# Side-chain preferences of a minibinder against a schistosome dynein light chain

The binder covers a surface of dynein light chain from Schistosomatidae that comprises several beta strands, their adjoining loops and one side of a helix. The strands present largely nonpolar side chains, while the helix and loops carry both acidic and basic ones. The binder is a 68-residue miniprotein with two helices and two strands.

Target sequence: MIGIKQSDVLIIKCNLQNEMQYYVKTLVHKALKRFEDEREIATYIKLKFDSHYHNYWQCIVGKHFDCSLEFELSRYILLRAMDTFILLFR

Starting binder sequence: SENMKILQKLLAKLARAVRGIDTAIFLDEDLSAEYEVDVPPEHEHKRPEVEEIVKEIIEALKKVAKEN

All structures and outcomes here are computed predictions, plausible but untested by experiment. Each variant is made from and compared with the baseline, the best design up to that point. Mutated positions always belong to the binder.

## The two helices and the loop between the strands

The first variant combines L to R at position 7 with A to D at position 15, both in helix 1. L7 only grazes target F65, while A15 rests against target F89. Bearing these substitutions, the binder is predicted to bind far less strongly. No reliable pose emerges. Charges probably suit this nonpolar patch poorly, although the two effects cannot be separated.

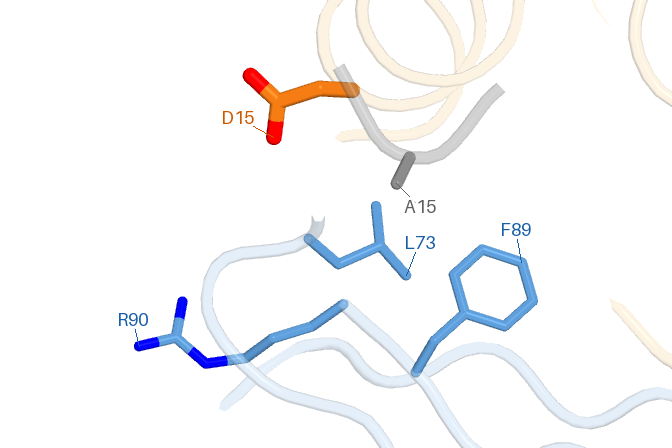
A to D at position 15 is shown near target L73, F89 and R90, with the old side chain gray, the new one orange and target residues blue. Dashes in these pictures mark polar contacts in a single prediction; some don't hold up in repeat predictions, and the text doesn't count them.

E to N at position 29 replaces a loop glutamate that lies near the similarly charged target E38. Computed against the baseline, the outcome is about flat for binding. N29 only skims target G62 through F65, and binder L61 gains contact with target F65. Any repulsion from E29 seems to cost little.

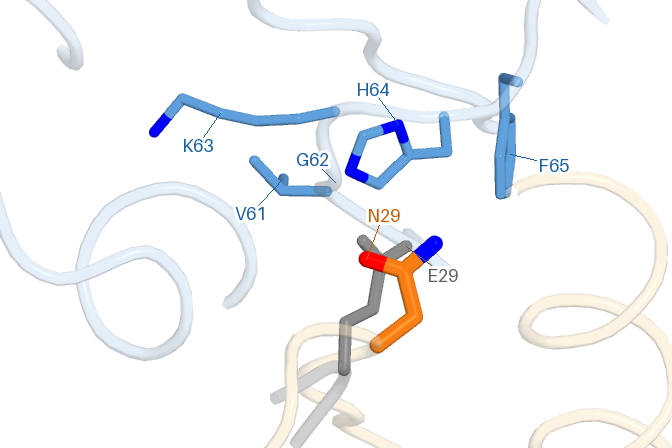
E to N at position 29 is shown beside target V61 through F65.

V to Y at position 64 enlarges a helix 2 residue that scarcely reaches target H64. With tyrosine in place, predicted affinity roughly holds. Y64 lies against target D66 and hydrogen bonds to it, but this bond may merely replace one with water.

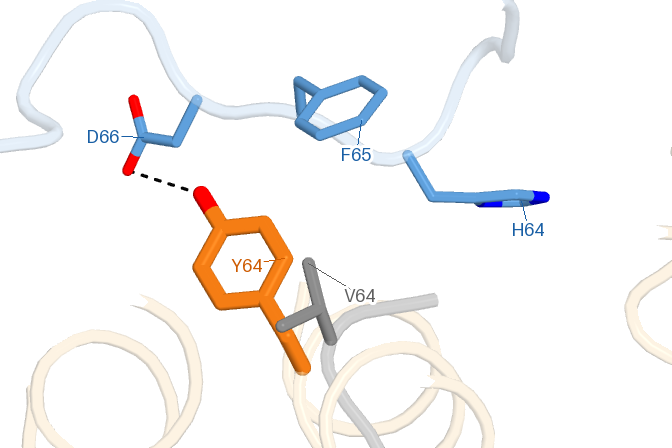
V to Y at position 64 is shown with target H64, F65 and D66.

## Strand 1, the target's acidic patch and helix 1

D to R at position 28 reverses the charge of a strand 1 residue with no persistent target contact. Judged against the baseline, the mutation confers greatly improved predicted binding and is carried forward. R28 forms salt bridges with target D37 and E38, which likely outweigh its proximity to the positive target R39.

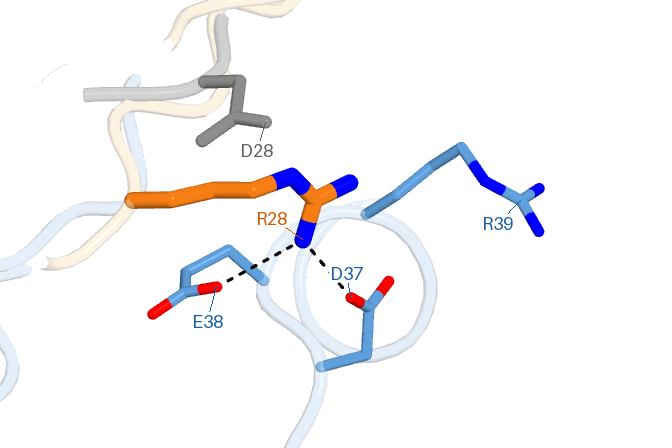
D to R at position 28 is shown with target D37, E38 and R39, the old binder superimposed on the new pose.

Q to W at position 8 accompanies F to D at position 26. Q8, in helix 1, contacts target L69 and E70, and F26, in strand 1, covers target E38, R39 and A42. With both substitutions, the binder is expected to bind far less strongly. It cannot be placed with confidence. Tryptophan may crowd the target loop, or aspartate may remove nonpolar cover while repelling target E38.

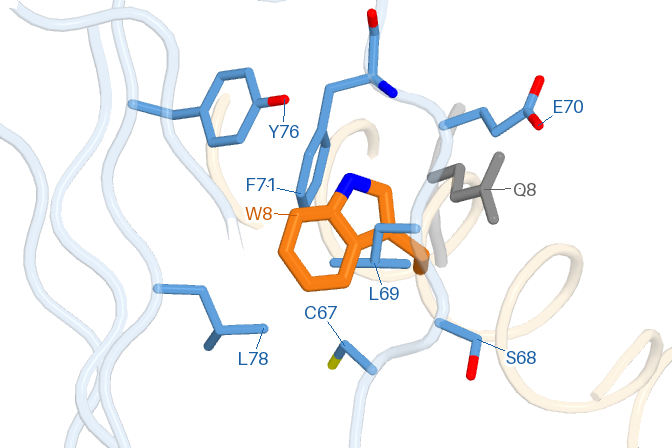
Q to W at position 8 is shown near target L69, E70 and F71, the variant superimposed on the baseline pose.

R to N at position 28 puts a short, neutral amide in place of the arginine paired with target D37 and E38. The computed outcome is negative for binding. N28 only brushes target E38, and binder L27 loses its backbone hydrogen bond with target K63. Asparagine apparently lacks the charge and reach to engage the acidic pair.

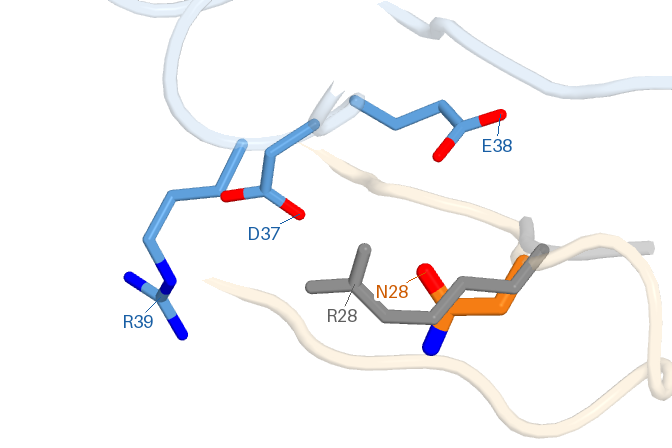
R to N at position 28 is shown with target D37, E38 and R39.

R to Y at position 28 exchanges the same salt-bridging arginine for an aromatic residue. When tyrosine goes in, predicted affinity falls sharply. No dependable pose is found. Size alone seems no substitute for positive charge, and the baseline keeps R28.

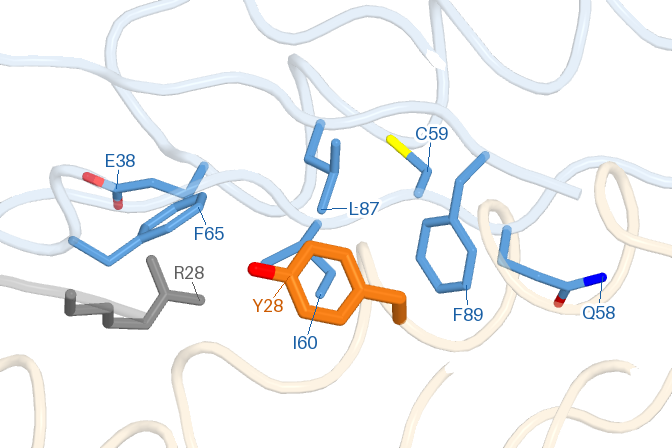
R to Y at position 28 is shown with target residues including E38, I60 and F65, the variant superimposed on the baseline pose.

## Helix 1 and the paired strands

M to K at position 4 alters a helix 1 residue that lies against target C67 and L69. Relative to the baseline, the mutation confers improved modelled binding and is retained. K4 still touches target L69, and adds a salt bridge to target D66 and a hydrogen bond to target S68. Lysine probably fits because its hydrocarbon stem preserves packing while its amine finds polar partners.

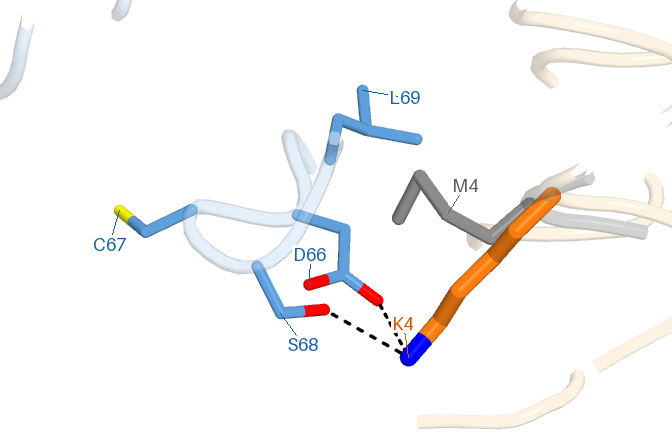
M to K at position 4 is shown with target D66 through L69.

F to L at position 26 is paired with E to Y at position 34. F26 covers target E38, R39 and A42, and E34, in strand 2, forms a salt bridge with that same arginine. Bearing both, the binder is predicted to bind much less strongly. L26 touches only target R39, Y34 finds no lasting partner, and binder T23 loses its backbone bond with target C59. Reduced packing, the missing salt bridge or both could be responsible.

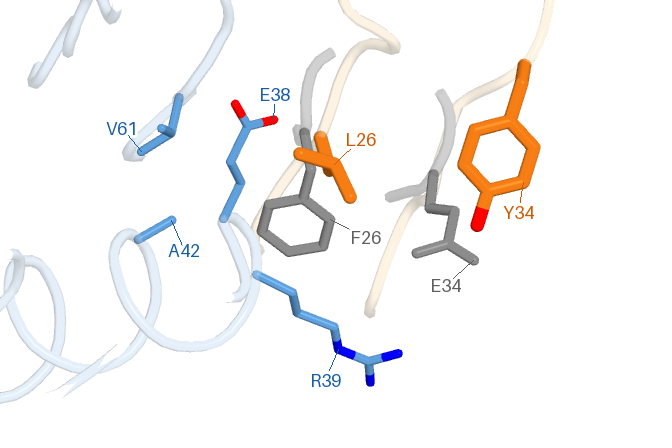
F to L at position 26 and E to Y at position 34 are shown with target E38, R39, A42 and V61.

L to Q at position 7 introduces a polar side chain where leucine now packs against target L69. The computed result is strongly negative for binding. Q7 keeps that contact, but farther along the helix binder L11 trades target F89 for L87, and binder A15 leaves target R90. Leucine may therefore help seat the whole helix.

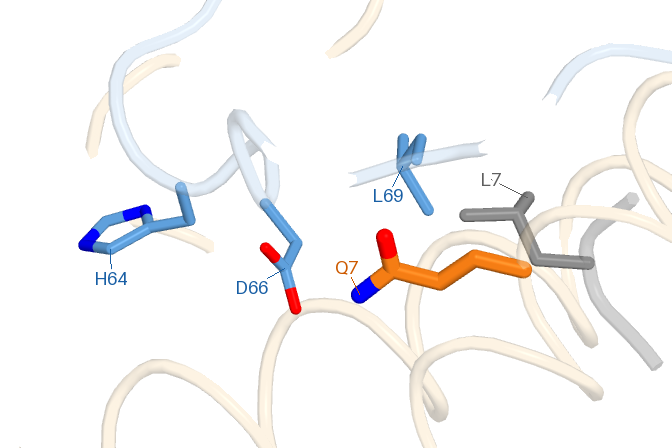
L to Q at position 7 is shown with target H64, D66 and L69.

L to D at position 7 comes with A to M at position 12. L7 contacts target L69, while A12, also in helix 1, grazes target E72 and L73. With these mutations, expected affinity drops steeply. The complex has no trustworthy pose. Methionine's role is unresolved, but the result agrees with a need for a nonpolar residue at position 7.

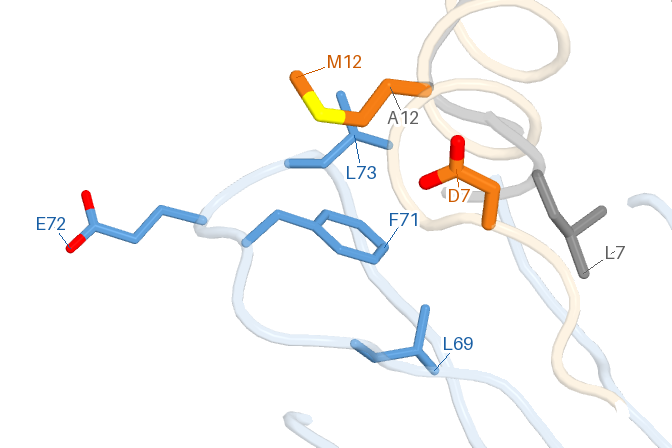
L to D at position 7 and A to M at position 12 are shown with target L69, F71, E72 and L73.

## Along the target's strand edge and adjacent helix

One variant joins T to S at position 23, L to Y at position 27 and E to A at position 36. In strand 1, T23 hydrogen bonds with target Q58 and C59, and the L27 backbone pairs with target V61 and K63. In strand 2, E36 forms a salt bridge with target R39. Judged against the baseline, the set confers greatly diminished predicted binding. Y27 gains packing on target I60, V61, G62 and F65, but the backbone pairing at positions 23 and 27 is lost, as are the salt bridges from position 36 to target R39 and from binder R28 to target E38. Extra packing apparently cannot offset these losses.

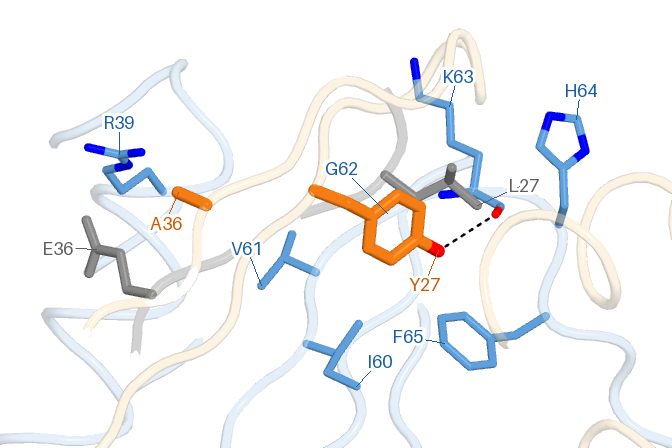
L to Y at position 27 and E to A at position 36 are shown with target R39 and I60 through F65.

V to A at position 18 is combined with D to S at position 22. V18, in a loop, rests on target Q58, while D22, in strand 1, touches target K46 and sits near the acidic target D50. Carrying both, the binder is predicted to bind more strongly and becomes the baseline. S22 keeps the lysine contact and hydrogen bonds to target D50. A18 scarcely reaches target Q58, which binder L14 now contacts. Relief of charge repulsion is a plausible cause, though neither mutation is tested alone.

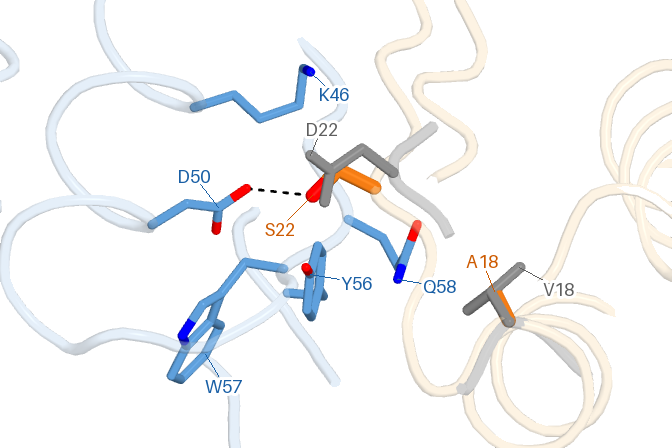
V to A at position 18 and D to S at position 22 are shown with target K46, D50, Y56 and Q58.

F to I at position 26, L to Y at position 31 and L to Y at position 61 are made together. F26 covers target E38, R39 and A42, L31 in strand 2 touches target H64, and L61 in helix 2 meets target I60 and F65. The computed outcome is positive for binding, and all three are carried forward. Each new residue keeps its predecessor's partners, and Y61 adds a hydrogen bond to the backbone of target K63. That bond may help, as may isoleucine's preference for strands, but their shares are unknown.

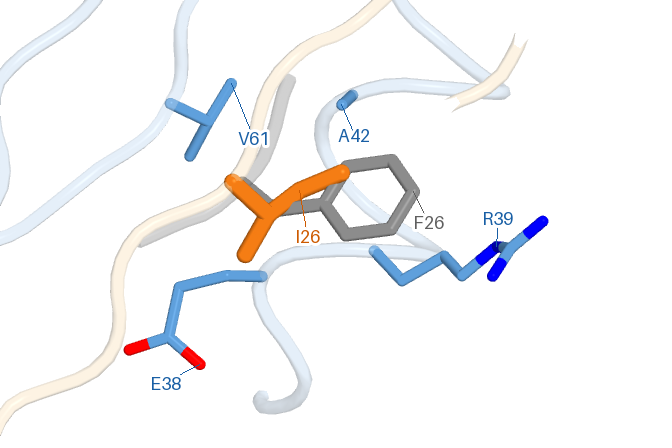
F to I at position 26 is shown with target E38, R39, A42 and V61.

Another variant carries K to E at position 4, Y to G at position 31 and E to F at position 36. K4 contacts target S68 and L69, Y31 lies on target H64, and E36 forms salt bridges with target R39 and K46 and a hydrogen bond with target T43. When all three go in, predicted affinity falls. E4 retains only the leucine contact, G31 has no stable contact, and F36 touches the old partners without polar bonds. The cost probably reflects some combination of these losses.

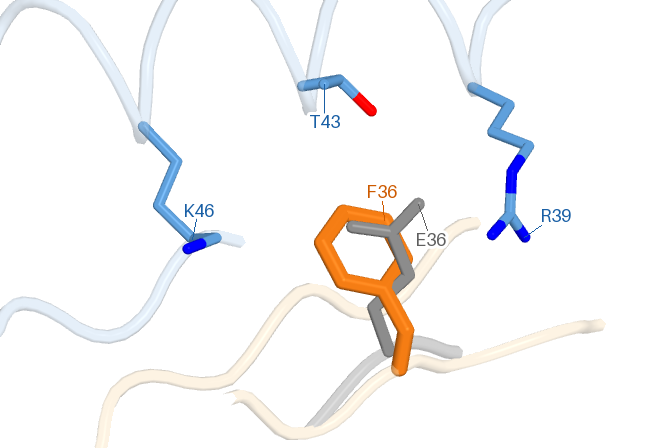
E to F at position 36 is shown with target R39, T43 and K46.

S to E at position 22 accompanies Y to E at position 35. S22 touches target K46 and Y56 and bonds to target D50, whereas Y35, in strand 2, only skims target R39. Against the baseline, the pair confers much weaker modelled binding. No pose is well defined. An acid at position 22 may again repel target D50, and losing Y35 could disturb the binder's own fold.

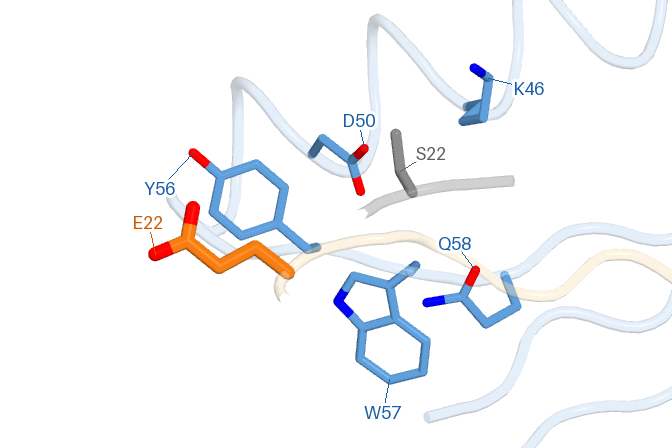
S to E at position 22 is shown with target K46, D50 and Y56, the variant superimposed on the baseline pose.

## The target's loops and the region around its Q58

Q to M at position 8 is joined by L to H at position 27 and Y to L at position 61. Q8 touches target L69 and E70 and bonds to the latter's backbone, L27 pairs with target V61 and K63, and Y61 contacts target I60, F65 and the K63 backbone. Bearing these substitutions, the binder is expected to bind less strongly. H27 preserves the strand pairing and adds a bond to the target K63 backbone. M8 reaches target F71 but loses its hydrogen bond, and L61 keeps only target F65. Removal of the tyrosine plausibly contributes, although it is not isolated.

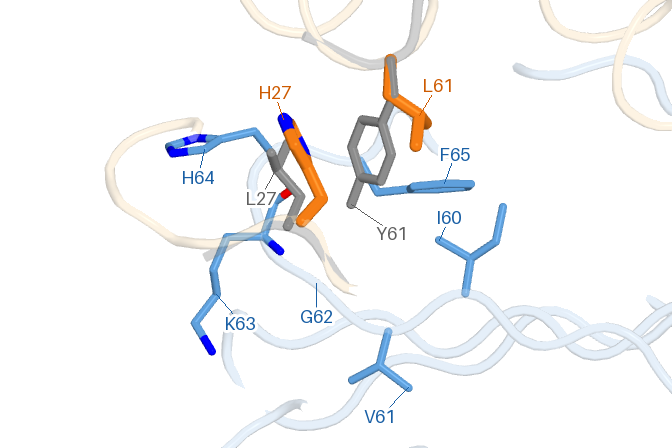
L to H at position 27 and Y to L at position 61 are shown with target I60 through F65.

Q to L at position 8, T to S at position 23 and A to T at position 24 replace residues that contact target L69 and E70, Q58 and C59, and K46, respectively. The computed outcome is essentially flat for binding, and the baseline stands. L8 loses a hydrogen bond but reaches target F71, S23 keeps its hydrogen bonds, and T24 bonds to target K46. Binder K4 and S22 lose their bonds to target S68 and D50, respectively. Gains and losses may cancel, or each may be small.

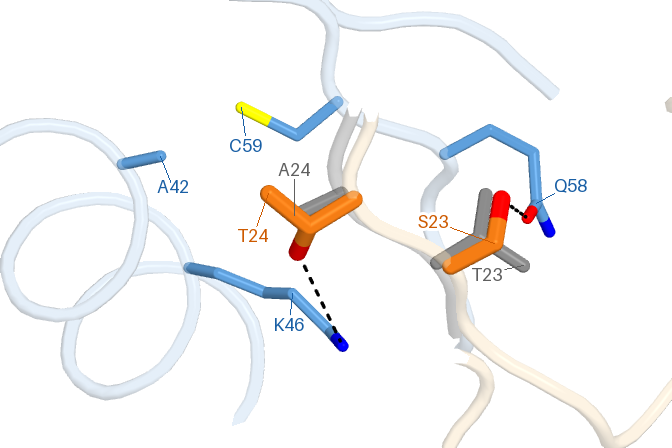
T to S at position 23 and A to T at position 24 are shown with target A42, K46, Q58 and C59.

A to T at position 18 alters the loop residue that lightly touches target Q58. With threonine in place, predicted affinity stays about level, and the baseline keeps alanine. T18 packs against target Q58 and hydrogen bonds to it, while binder P40 loses contact with target Y56. The added bond seems to bring little net benefit.

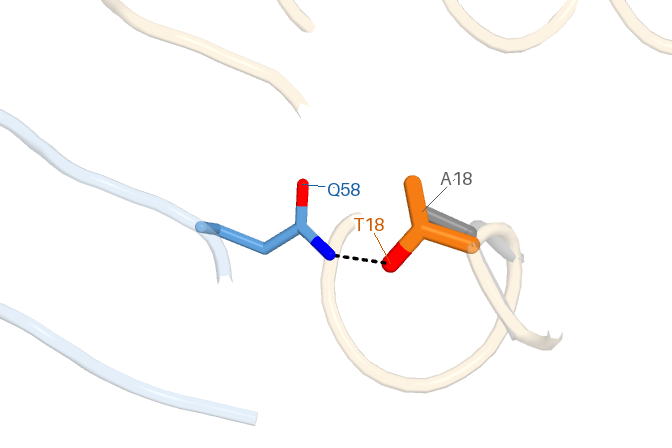
A to T at position 18 is shown beside target Q58.

## The interface as a whole

The best design carries M to K at position 4, V to A at 18, D to S at 22, F to I at 26, D to R at 28, and L to Y at both 31 and 61. It is predicted to bind far better than the starting binder, and its interface is modelled with confidence.

Final binder sequence: SENKKILQKLLAKLARAARGISTAIILREDYSAEYEVDVPPEHEHKRPEVEEIVKEIIEAYKKVAKEN

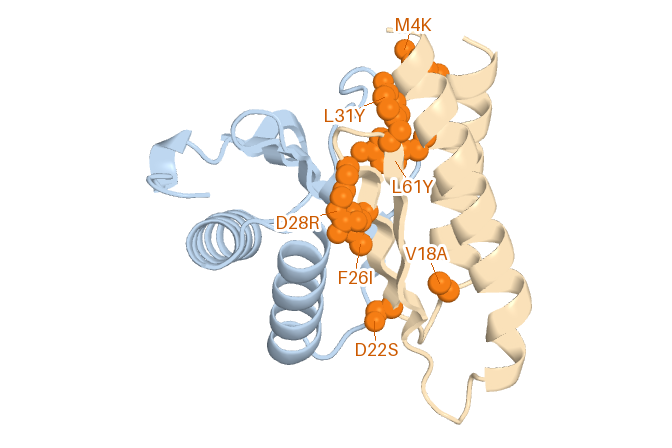
The whole final complex is shown with the target pale blue, the binder pale orange and side chains that differ from the start as orange spheres.

The predictions favor a binder strand whose backbone at positions 23, 25 and 27 pairs with target C59, V61 and K63. Along it, the clearest preference is arginine at position 28, facing target D37 and E38. Position 26 accommodates isoleucine or phenylalanine against the target helix, and combined mutations suggest a small, neutral hydroxyl side chain at position 22.

On helix 1, the predictions favor lysine at position 4 and leucine at position 7, with nonpolar residues at 11, 14 and 15 covering target F89. Glutamates at 34 and 36, facing target R39, and tyrosines at 31 and 61, beside the target's K63 to F65 loop, also appear worth keeping, though that evidence comes from grouped mutations.

The predictions disfavor polar or charged residues at position 7 and loss of the positive charge at 28. Less certainly, they disfavor acids at 15, 22 and 26, and changes that break the strand pairing. An extra hydrogen bond at position 18 or 64 does not by itself raise predicted affinity.